Student: The target is the transcriptional activator HlyU from Rhodobacterales, possibly just one domain of it, and the binder is an antibody Fv.

Target sequence: MSWLGKFFGGGKSERGDSAPAEAASVEHKGHRITPTPQAEGKTYRLAARIERDGKVHTLIRADTFTDPQEASQAAIAKARQVIDEQGASLYG

Starting design: VH: EVQLVESGGGLVQPGGSLRLSCAASGFPFSEYSMNWVRQAPGKGLEWVSWIRSNSGITYYADSVKGRFTISRDNAKNSLSLQMNSLRDEDTAVYYCARPKGFVASGGLGVWGQGTTVTVSS VL: DIQMTQSPSSVSASVGDRVTITCRASQGIGNYLAWYQQKPGKAPKFLIYAASNLQSGVPSRFSGSGSGTDFTLTISSLQPEDFATYYCLQTDYISQTFGGGTKVEIK

The predicted pose of the binder on its target:
């Protein structure tokens, strides 16, 4: 979340898989959605983390995007859809 | 213009191994994820495996996991399926397939003609 | 894993009949569904993507509808070349799933 270490302490930009290009989380029906697009060459795979009450659901889908902002927005939209369709059962 | 051509099918005994190949042409192969799909005689289509465009990430159907290995050589425009510990139920026509585009709702838009694998004692 | 339940498994029909084939997904898959036609000895032919969009060159008598979990392929007036087996495919998940197929036969 913090940019401080990535700009100043580390001297380098984020790494793809260990420091995801996270947008700020959004809330939907009590679930926290954090987009976590996965860099795959020149594209970003749709992915997000969905959390509620200490439970976590990792969402990954087949879609990919060239723009990581588009991947993040699509991940939020898909996560809202999954929450709407599955509710608490998405946590298993 | 866009073509996928499978090869390497044949007759093999249970417990044996076979390597399938798919030659791709007419499109930028290294930009597309790729799939294997199979069809047993008289049966429906079954998705088998998927590989990311630049390798490294793979997915398999439960029925083949641990026995089959999908791979690709982007310099040669080639997709492969290494099949080990073959069983009678692996008898099928094997197709390689490419997505229509990069949006997953587009489905599998390009198919090869298939290559036949027969696992028989 | 997403299960795709396709029905009916077969239908006997005459030229000119309206044929309806359904697929049901075990979880919501949005519009990430494709339809294929297959004739014996041939690779599947791509018909419909994104649940409702006709692939180029597919006759307008074919249509698709649905979203979420319930999807339908309709052939409005069956032609002799439409006797084939039809499959749905979900593509929302990387691990894709075909329906069991529907064989459309001459009555």
């Amino acid at each position: 979340m913090s940019w401080l270490g990535k700009f100043f302490g580390g001297g380098k930009s984020e790494r793809g898989d260990s420091a995801p290009a996270e947008a700020a989380s959004v809330e939907h029906k009590g679930h926290r959605i954090t987009p976590t697009p996965q860099a795959e060459g020149k594209t970003y795979r749709l992915a997000a983390r969905i959390e509620r009450d200490g439970k976590v659901h990792t969402l990954i889908r087949a879609d990919t995007f060239t723009d990581p902002q588009e991947a993040s927005q699509a991940a939020i939209a898909k996560a809202r859809q999954v929450i709407d369709e599955q509710g608490a059962s998405l946590y298993g | 213009e866009v073509q996928l051509v499978e090869s390497g099918g044949g007759l093999v005994q249970p417990g044996g191994s076979l390597r399938l190949s798919c030659a791709a042409s007419g499109f930028p192969f290294s930009e597309y994820s790729m799939n294997w799909v199979r069809q047993a005689p008289g049966k429906g289509l079954e998705w088998v495996s998927w590989i990311r465009s630049n390798s490294g990430i793979t997915y398999y159907a439960d029925s083949v996991k641990g026995r089959f290995t999908i791979s690709r050589d982007n310099a040669k425009n080639s997709l492969s399926l290494q099949m080990n510990s073959l069983r009678d139920e692996d008898t099928a026509v094997y197709y390689c397939a490419r997505p229509k585009g990069f949006v997953a709702s587009g489905g599998l838009g390009v198919w090869g003609q298939g290559t036949t694998v027969t696992v028989s004692s | 894993d997403i299960q795709m339940t396709q029905s009916p498994s077969s239908v006997s029909a005459s030229v000119g009949d309206r044929v309806t084939i359904t697929c049901r997904a075990s979880q919501g898959i949005g519009n990430y569904l494709a339809w294929y036609q297959q004739k014996p000895g041939k690779a599947p032919k791509f018909l419909i993507y994104a649940a409702s969009n006709l692939q180029s060159g597919v006759p307008s008598r074919f249509s698709g509808s649905g979203s979420g979990t319930d999807f339908t392929l309709t052939i409005s007036s069956l032609q002799p070349e439409d006797f084939a087996t039809y499959y749905c495919l979900q593509t929302d998940y990387i691990s894709q799933t075909f329906g069991g197929g529907t064989k459309v036969e001459i009555k």

What is the site like?

Tutor: Numbering sequentially along each chain, without an antibody scheme, it includes a target loop from Arg61 to Thr64, strand residues such as Glu40 and Arg45, and helical residues such as Lys78 and Gln81. Every structure here, like every gain, loss or unchanged result, is computed rather than measured.

Student: The first trial is VH Ala104 to Arg, in CDR-H3. The alanine rests against target Ala62 and Asp63, and its backbone hydrogen-bonds to Asp63. Would binding change?

Tutor: Yes, it is predicted to be far weaker. No reliable pose emerges, so I can only infer that arginine is too large to sit this close to the loop.

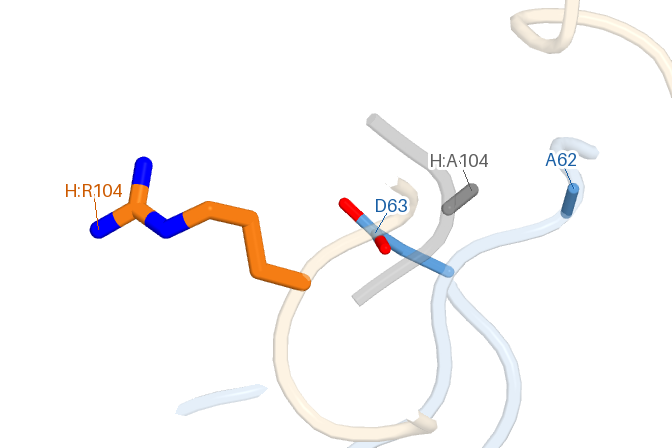
VH Ala104 to Arg, with the old side chain gray, the new one orange, and target Ala62 and Asp63 blue. These views use one predicted model apiece and draw its polar contacts as dashes; only those that persist from model to model count as bonds in the text.

Student: What is your verdict on VH Asn54 to His? This CDR-H2 asparagine just grazes target Glu40 and Gly41.

Tutor: Neutral; predicted binding is about flat, and asparagine stays. Histidine only brushes Gly41, so the position is probably too peripheral for this swap to matter.

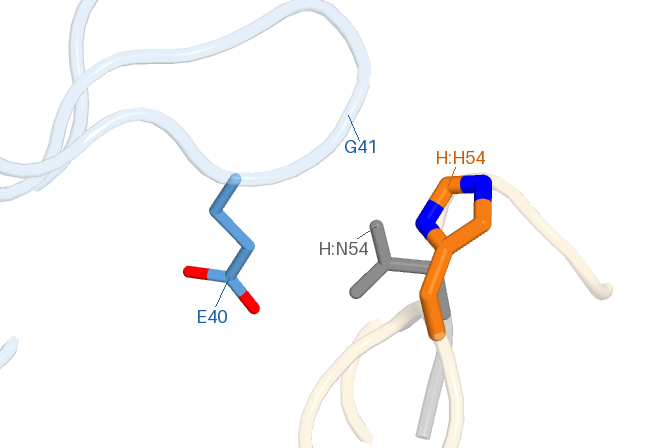
VH Asn54 to His, beside target Glu40 and Gly41.

Student: VL Asp92, in CDR-L3, forms salt bridges with target Arg61 and Lys78, and its backbone hydrogen-bonds to that of Ala62. Would Asp92 to Ala make the complex more or less stable?

Tutor: Far less stable, by prediction, with no dependable pose. Alanine cannot pair with those positive charges, which is the likely cost.

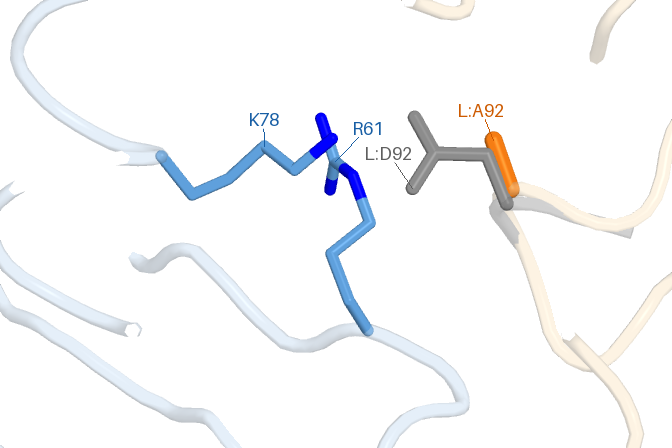
VL Asp92 to Ala, beside target Arg61 and Lys78.

Student: Nearby, VL Ile94 lies against target Arg45, Arg61 and Ala62. Would Ile94 to Tyr bind any differently from the running best?

Tutor: Yes, it is expected to bind more weakly. Its placement is uncertain, but the ring may fit poorly where compact isoleucine sits.

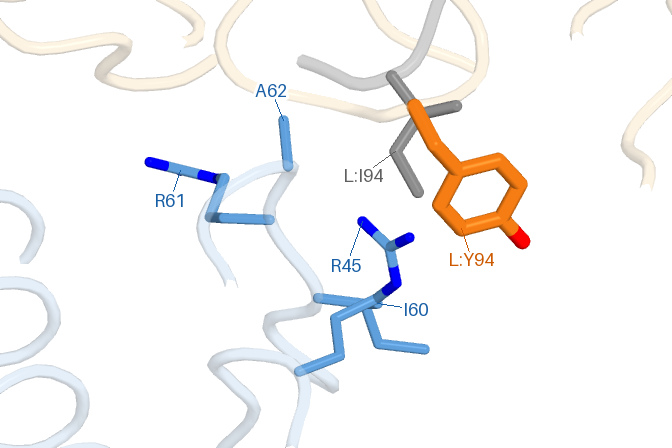
VL Ile94 to Tyr, among target Arg45, Ile60, Arg61 and Ala62.

Student: How would you judge VL Asp92 to Met, which puts a longer side chain at the salt bridges to target Arg61 and Lys78?

Tutor: Unfavourable; computed binding falls sharply, and the pose is unresolved. Nonpolar reach apparently cannot replace the charge pairing.

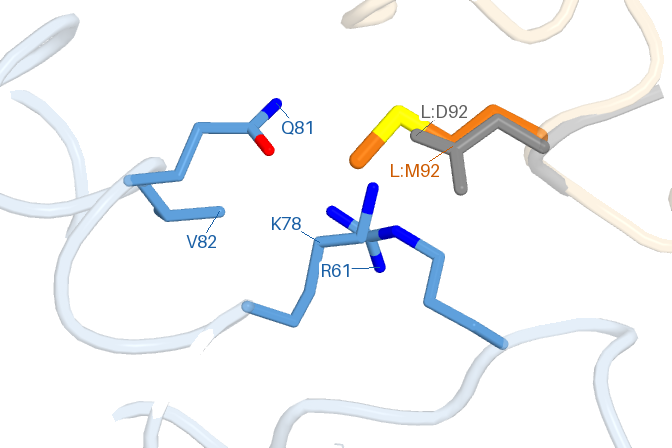
VL Asp92 to Met, with target Arg61, Lys78, Gln81 and Val82.

Student: What would VL Ile94 to Glu do to stability, given that the isoleucine touches target Arg45 and Arg61?

Tutor: The modelled complex is less stable, with no trustworthy pose. An acid beside arginines looks attractive, but arginine also offers a hydrocarbon stem, which isoleucine may suit better.

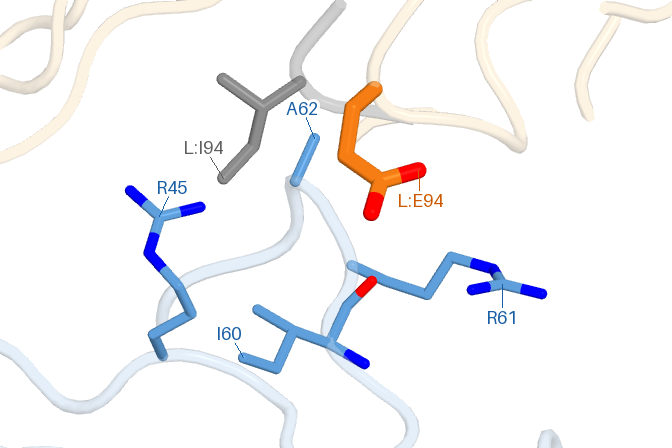
VL Ile94 to Glu, among target Arg45, Ile60, Arg61 and Ala62.

Student: VL Asp92 to Gln gives target Arg61 and Lys78 an amide in place of their acidic partner. Would binding differ?

Tutor: Yes, it is predicted to be much weaker, and the new contacts cannot be established. Glutamine can hydrogen-bond, but it is neutral and longer, and either difference could matter.

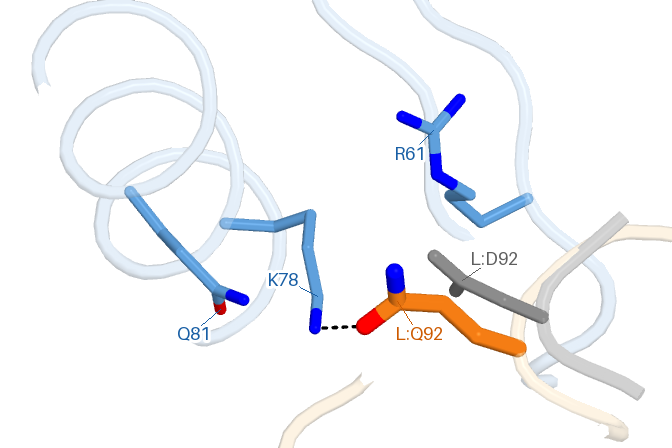
VL Asp92 to Gln, with target Arg61, Lys78 and Gln81.

Student: What verdict would you give VH Phe102 to Lys, in CDR-H3? The phenylalanine only skims target Asp63 and Thr64.

Tutor: Favourable; predicted binding goes up, making this the running best. The lysine's backbone hydrogen-bonds to target Thr64. VH Ser105 now leans on Asp63, while VH Ala104 loses its packing against Ala62 and Asp63. Replacing a little-used ring may let CDR-H3 settle differently.

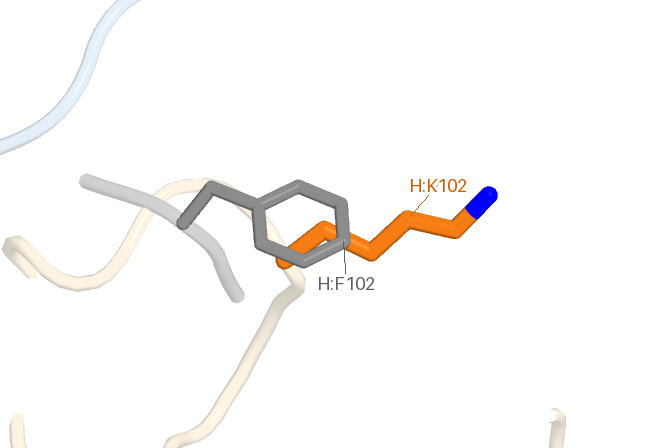
VH Phe102 to Lys, with no target residue close enough to be drawn.

Student: Would the complex be more or less stable with VL Asp92 to Gly, removing the side chain that bridges target Arg61 and Lys78?

Tutor: Much less stable in the prediction, with no settled pose. Glycine could still offer the backbone hydrogen bond, but it forfeits the salt bridges and may loosen CDR-L3.

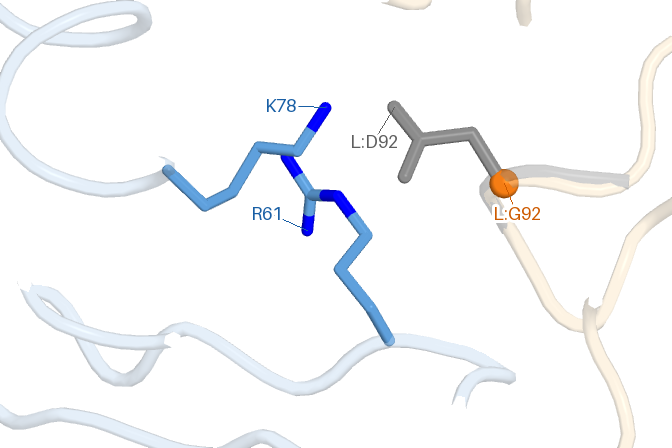
VL Asp92 to Gly, beside target Arg61 and Lys78.

Student: VL Tyr93 lies against target Arg61 and hydrogen-bonds to it. Would Tyr93 to Gln alter binding?

Tutor: Yes, computed binding is weaker. Glutamine still contacts Arg61, and VL Gln27 gains a hydrogen bond to target Gln86. Those may not make up for losing tyrosine's broad nonpolar surface.

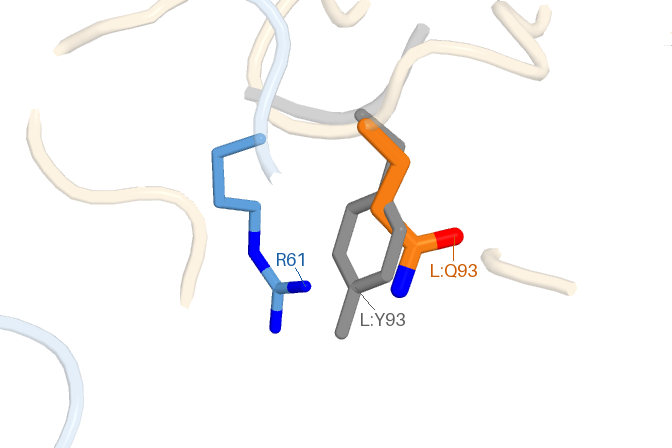
VL Tyr93 to Gln, beside target Arg61.

Student: How would you rate VH Lys102 to Thr? The lysine hydrogen-bonds to target Thr64 through its backbone.

Tutor: Unfavourable; predicted binding goes down, so lysine stays. Threonine makes the same backbone bond, which leaves the difference unexplained by the contacts.

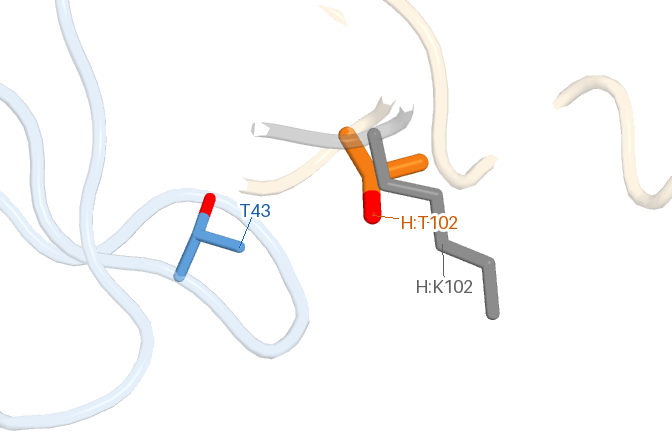
VH Lys102 to Thr, near target Thr43.

Student: VL Gly30, in CDR-L1, lightly brushes target Lys78 and Gln81. Would Gly30 to Tyr raise or lower stability?

Tutor: It lowers predicted stability greatly, and no convincing pose is found. There may be no room for a ring, or the loop may need backbone angles that favor glycine.

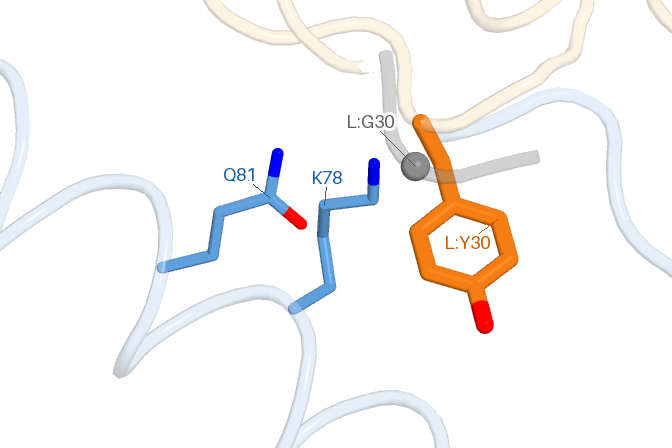
VL Gly30 to Tyr, near target Lys78 and Gln81.

Student: VL Asp92 to Glu keeps the charge that pairs with target Arg61 and Lys78. Would it bind any differently?

Tutor: Yes, far more weakly, by prediction. The salt bridges and the backbone bond to target Ala62 survive, and glutamate presses against Arg61. However, the pose shifts, and VL Ile94 loses its packing against Arg61. The extra methylene seems to preserve the pairing at the expense of the surrounding fit.

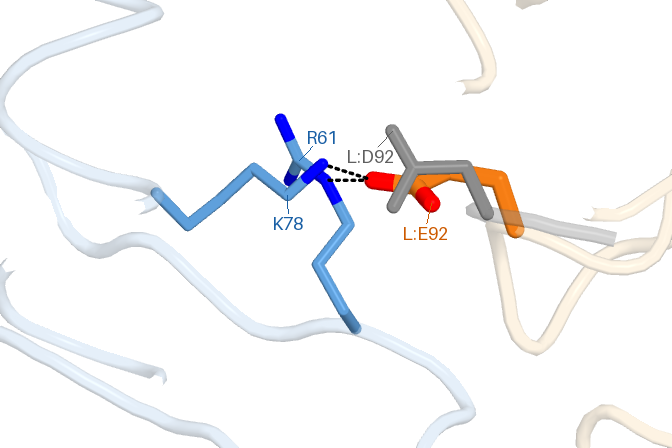
VL Asp92 to Glu, beside target Arg61 and Lys78.

Student: What is the verdict on VH Val103 to Ser? This CDR-H3 valine makes only glancing contact with target Asp63, Thr64 and Thr66.

Tutor: Favourable; modelled binding rises, and the mutation joins VH Lys102 in the running best. Serine hydrogen-bonds to Asp63 and the backbone of Thr64. VH Ala104 and Ser105 gain packing against target Ala62, though VH Lys102 loses its bond to Thr64. A small hydroxyl probably suits this polar loop better than valine's methyl groups.

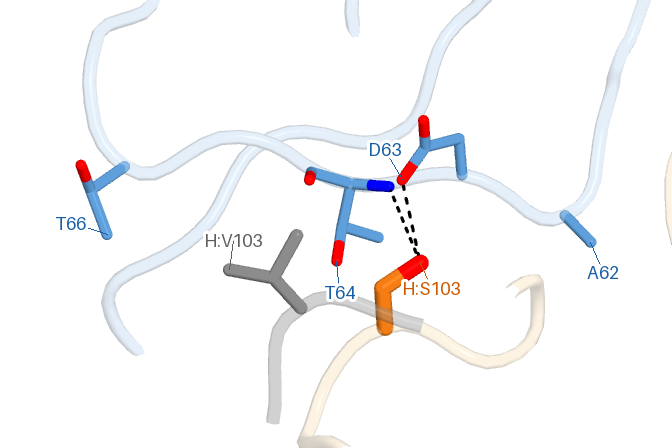
VH Val103 to Ser, with target Ala62, Asp63, Thr64 and Thr66.

Student: If VL Tyr93 to Met went in, replacing the tyrosine that touches and hydrogen-bonds to target Arg61, would the complex be more or less stable?

Tutor: More stable, as computed, and it becomes the running best. Methionine lies against Arg61 without the hydrogen bond, so that bond appears dispensable. Since polar glutamine fares worse than tyrosine, albeit in an earlier design, flexible nonpolar contact is a plausible explanation.

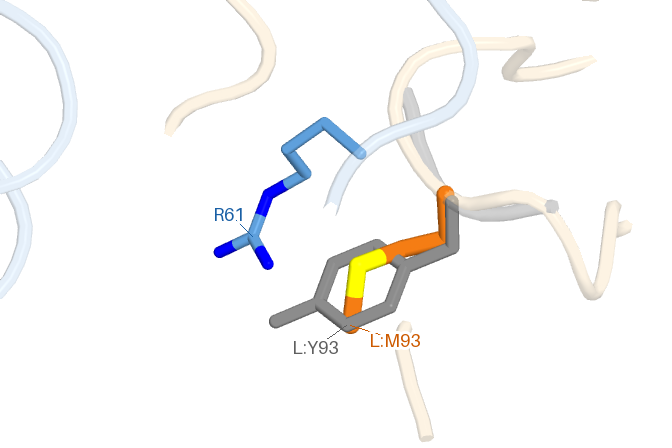
VL Tyr93 to Met, beside target Arg61.

Student: VL Gly30 now just grazes target Lys78. Would Gly30 to Val change binding?

Tutor: Yes, it is expected to be far weaker. Valine only skims target Lys78 and Gln81, which explains little. Taken with the tyrosine result, it suggests that CDR-L1 needs glycine's small size or backbone freedom.

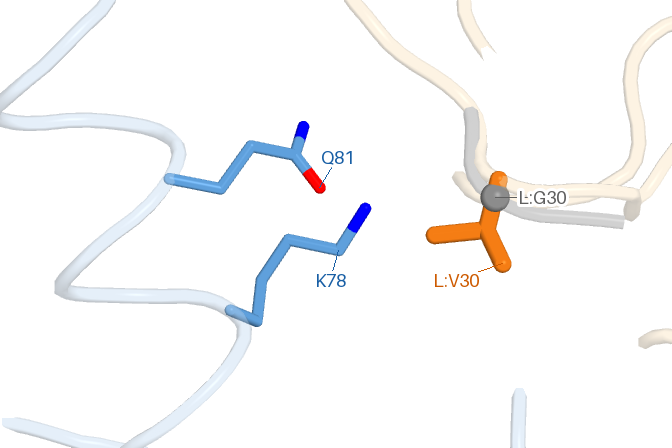
VL Gly30 to Val, near target Lys78 and Gln81.

Student: How would you judge VL Ile29 to Asn? The isoleucine has only faint contact with target Lys78 and Gln81.

Tutor: Unfavourable; predicted binding drops. Asparagine has the same faint contacts, so the cause may be internal, with isoleucine supporting the shape of CDR-L1.

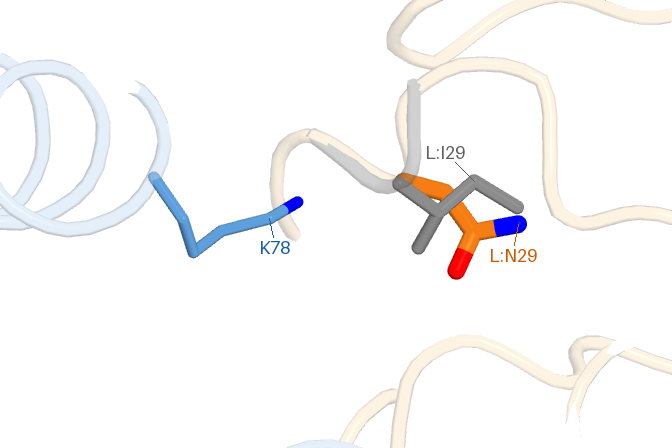
VL Ile29 to Asn, near target Lys78.

Student: Which design is best overall?

Tutor: The one combining VH Phe102 to Lys, VH Val103 to Ser and VL Tyr93 to Met. It is predicted to bind far better than the start, with a confidently modelled interface.

Its sequence: VH: EVQLVESGGGLVQPGGSLRLSCAASGFPFSEYSMNWVRQAPGKGLEWVSWIRSNSGITYYADSVKGRFTISRDNAKNSLSLQMNSLRDEDTAVYYCARPKGKSASGGLGVWGQGTTVTVSS VL: DIQMTQSPSSVSASVGDRVTITCRASQGIGNYLAWYQQKPGKAPKFLIYAASNLQSGVPSRFSGSGSGTDFTLTISSLQPEDFATYYCLQTDMISQTFGGGTKVEIK

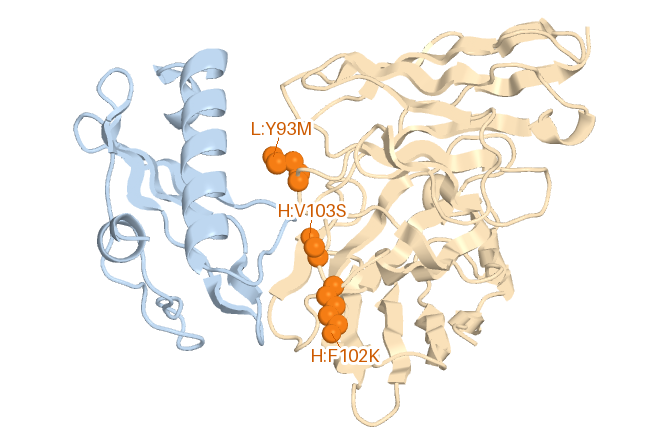
The whole final complex, with the target pale blue, the binder pale orange and the side chains that differ from the start as orange spheres.

Student: So what does this target want from a binder?

Tutor: The predictions favor a close fit around its Arg61 to Thr64 loop. VL Asp92 supplies a short acid for target Arg61 and Lys78. Beside it, nonpolar VL Met93 and Ile94 cover Arg61, with Ile94 also reaching Arg45 and Ala62. Small residues, VH Ser103, Ala104 and Ser105, provide hydrogen bonds along target Ala62 to Thr64, and VH Lys102 is preferred to phenylalanine or threonine for unclear reasons.

Other modelled contacts go untested: VH Trp50 with target Arg45, VH Arg52 and Ser53 with Glu40, VL Tyr32 with Asp63, and the VL Gly28 backbone with Gln81 and Glu85.

The predictions argue against neutralizing or lengthening VL Asp92, putting bulk at VH Ala104 or VL Gly30, placing polar amides at VL positions 29 or 93, and replacing VL Ile94 with a ring or an acid.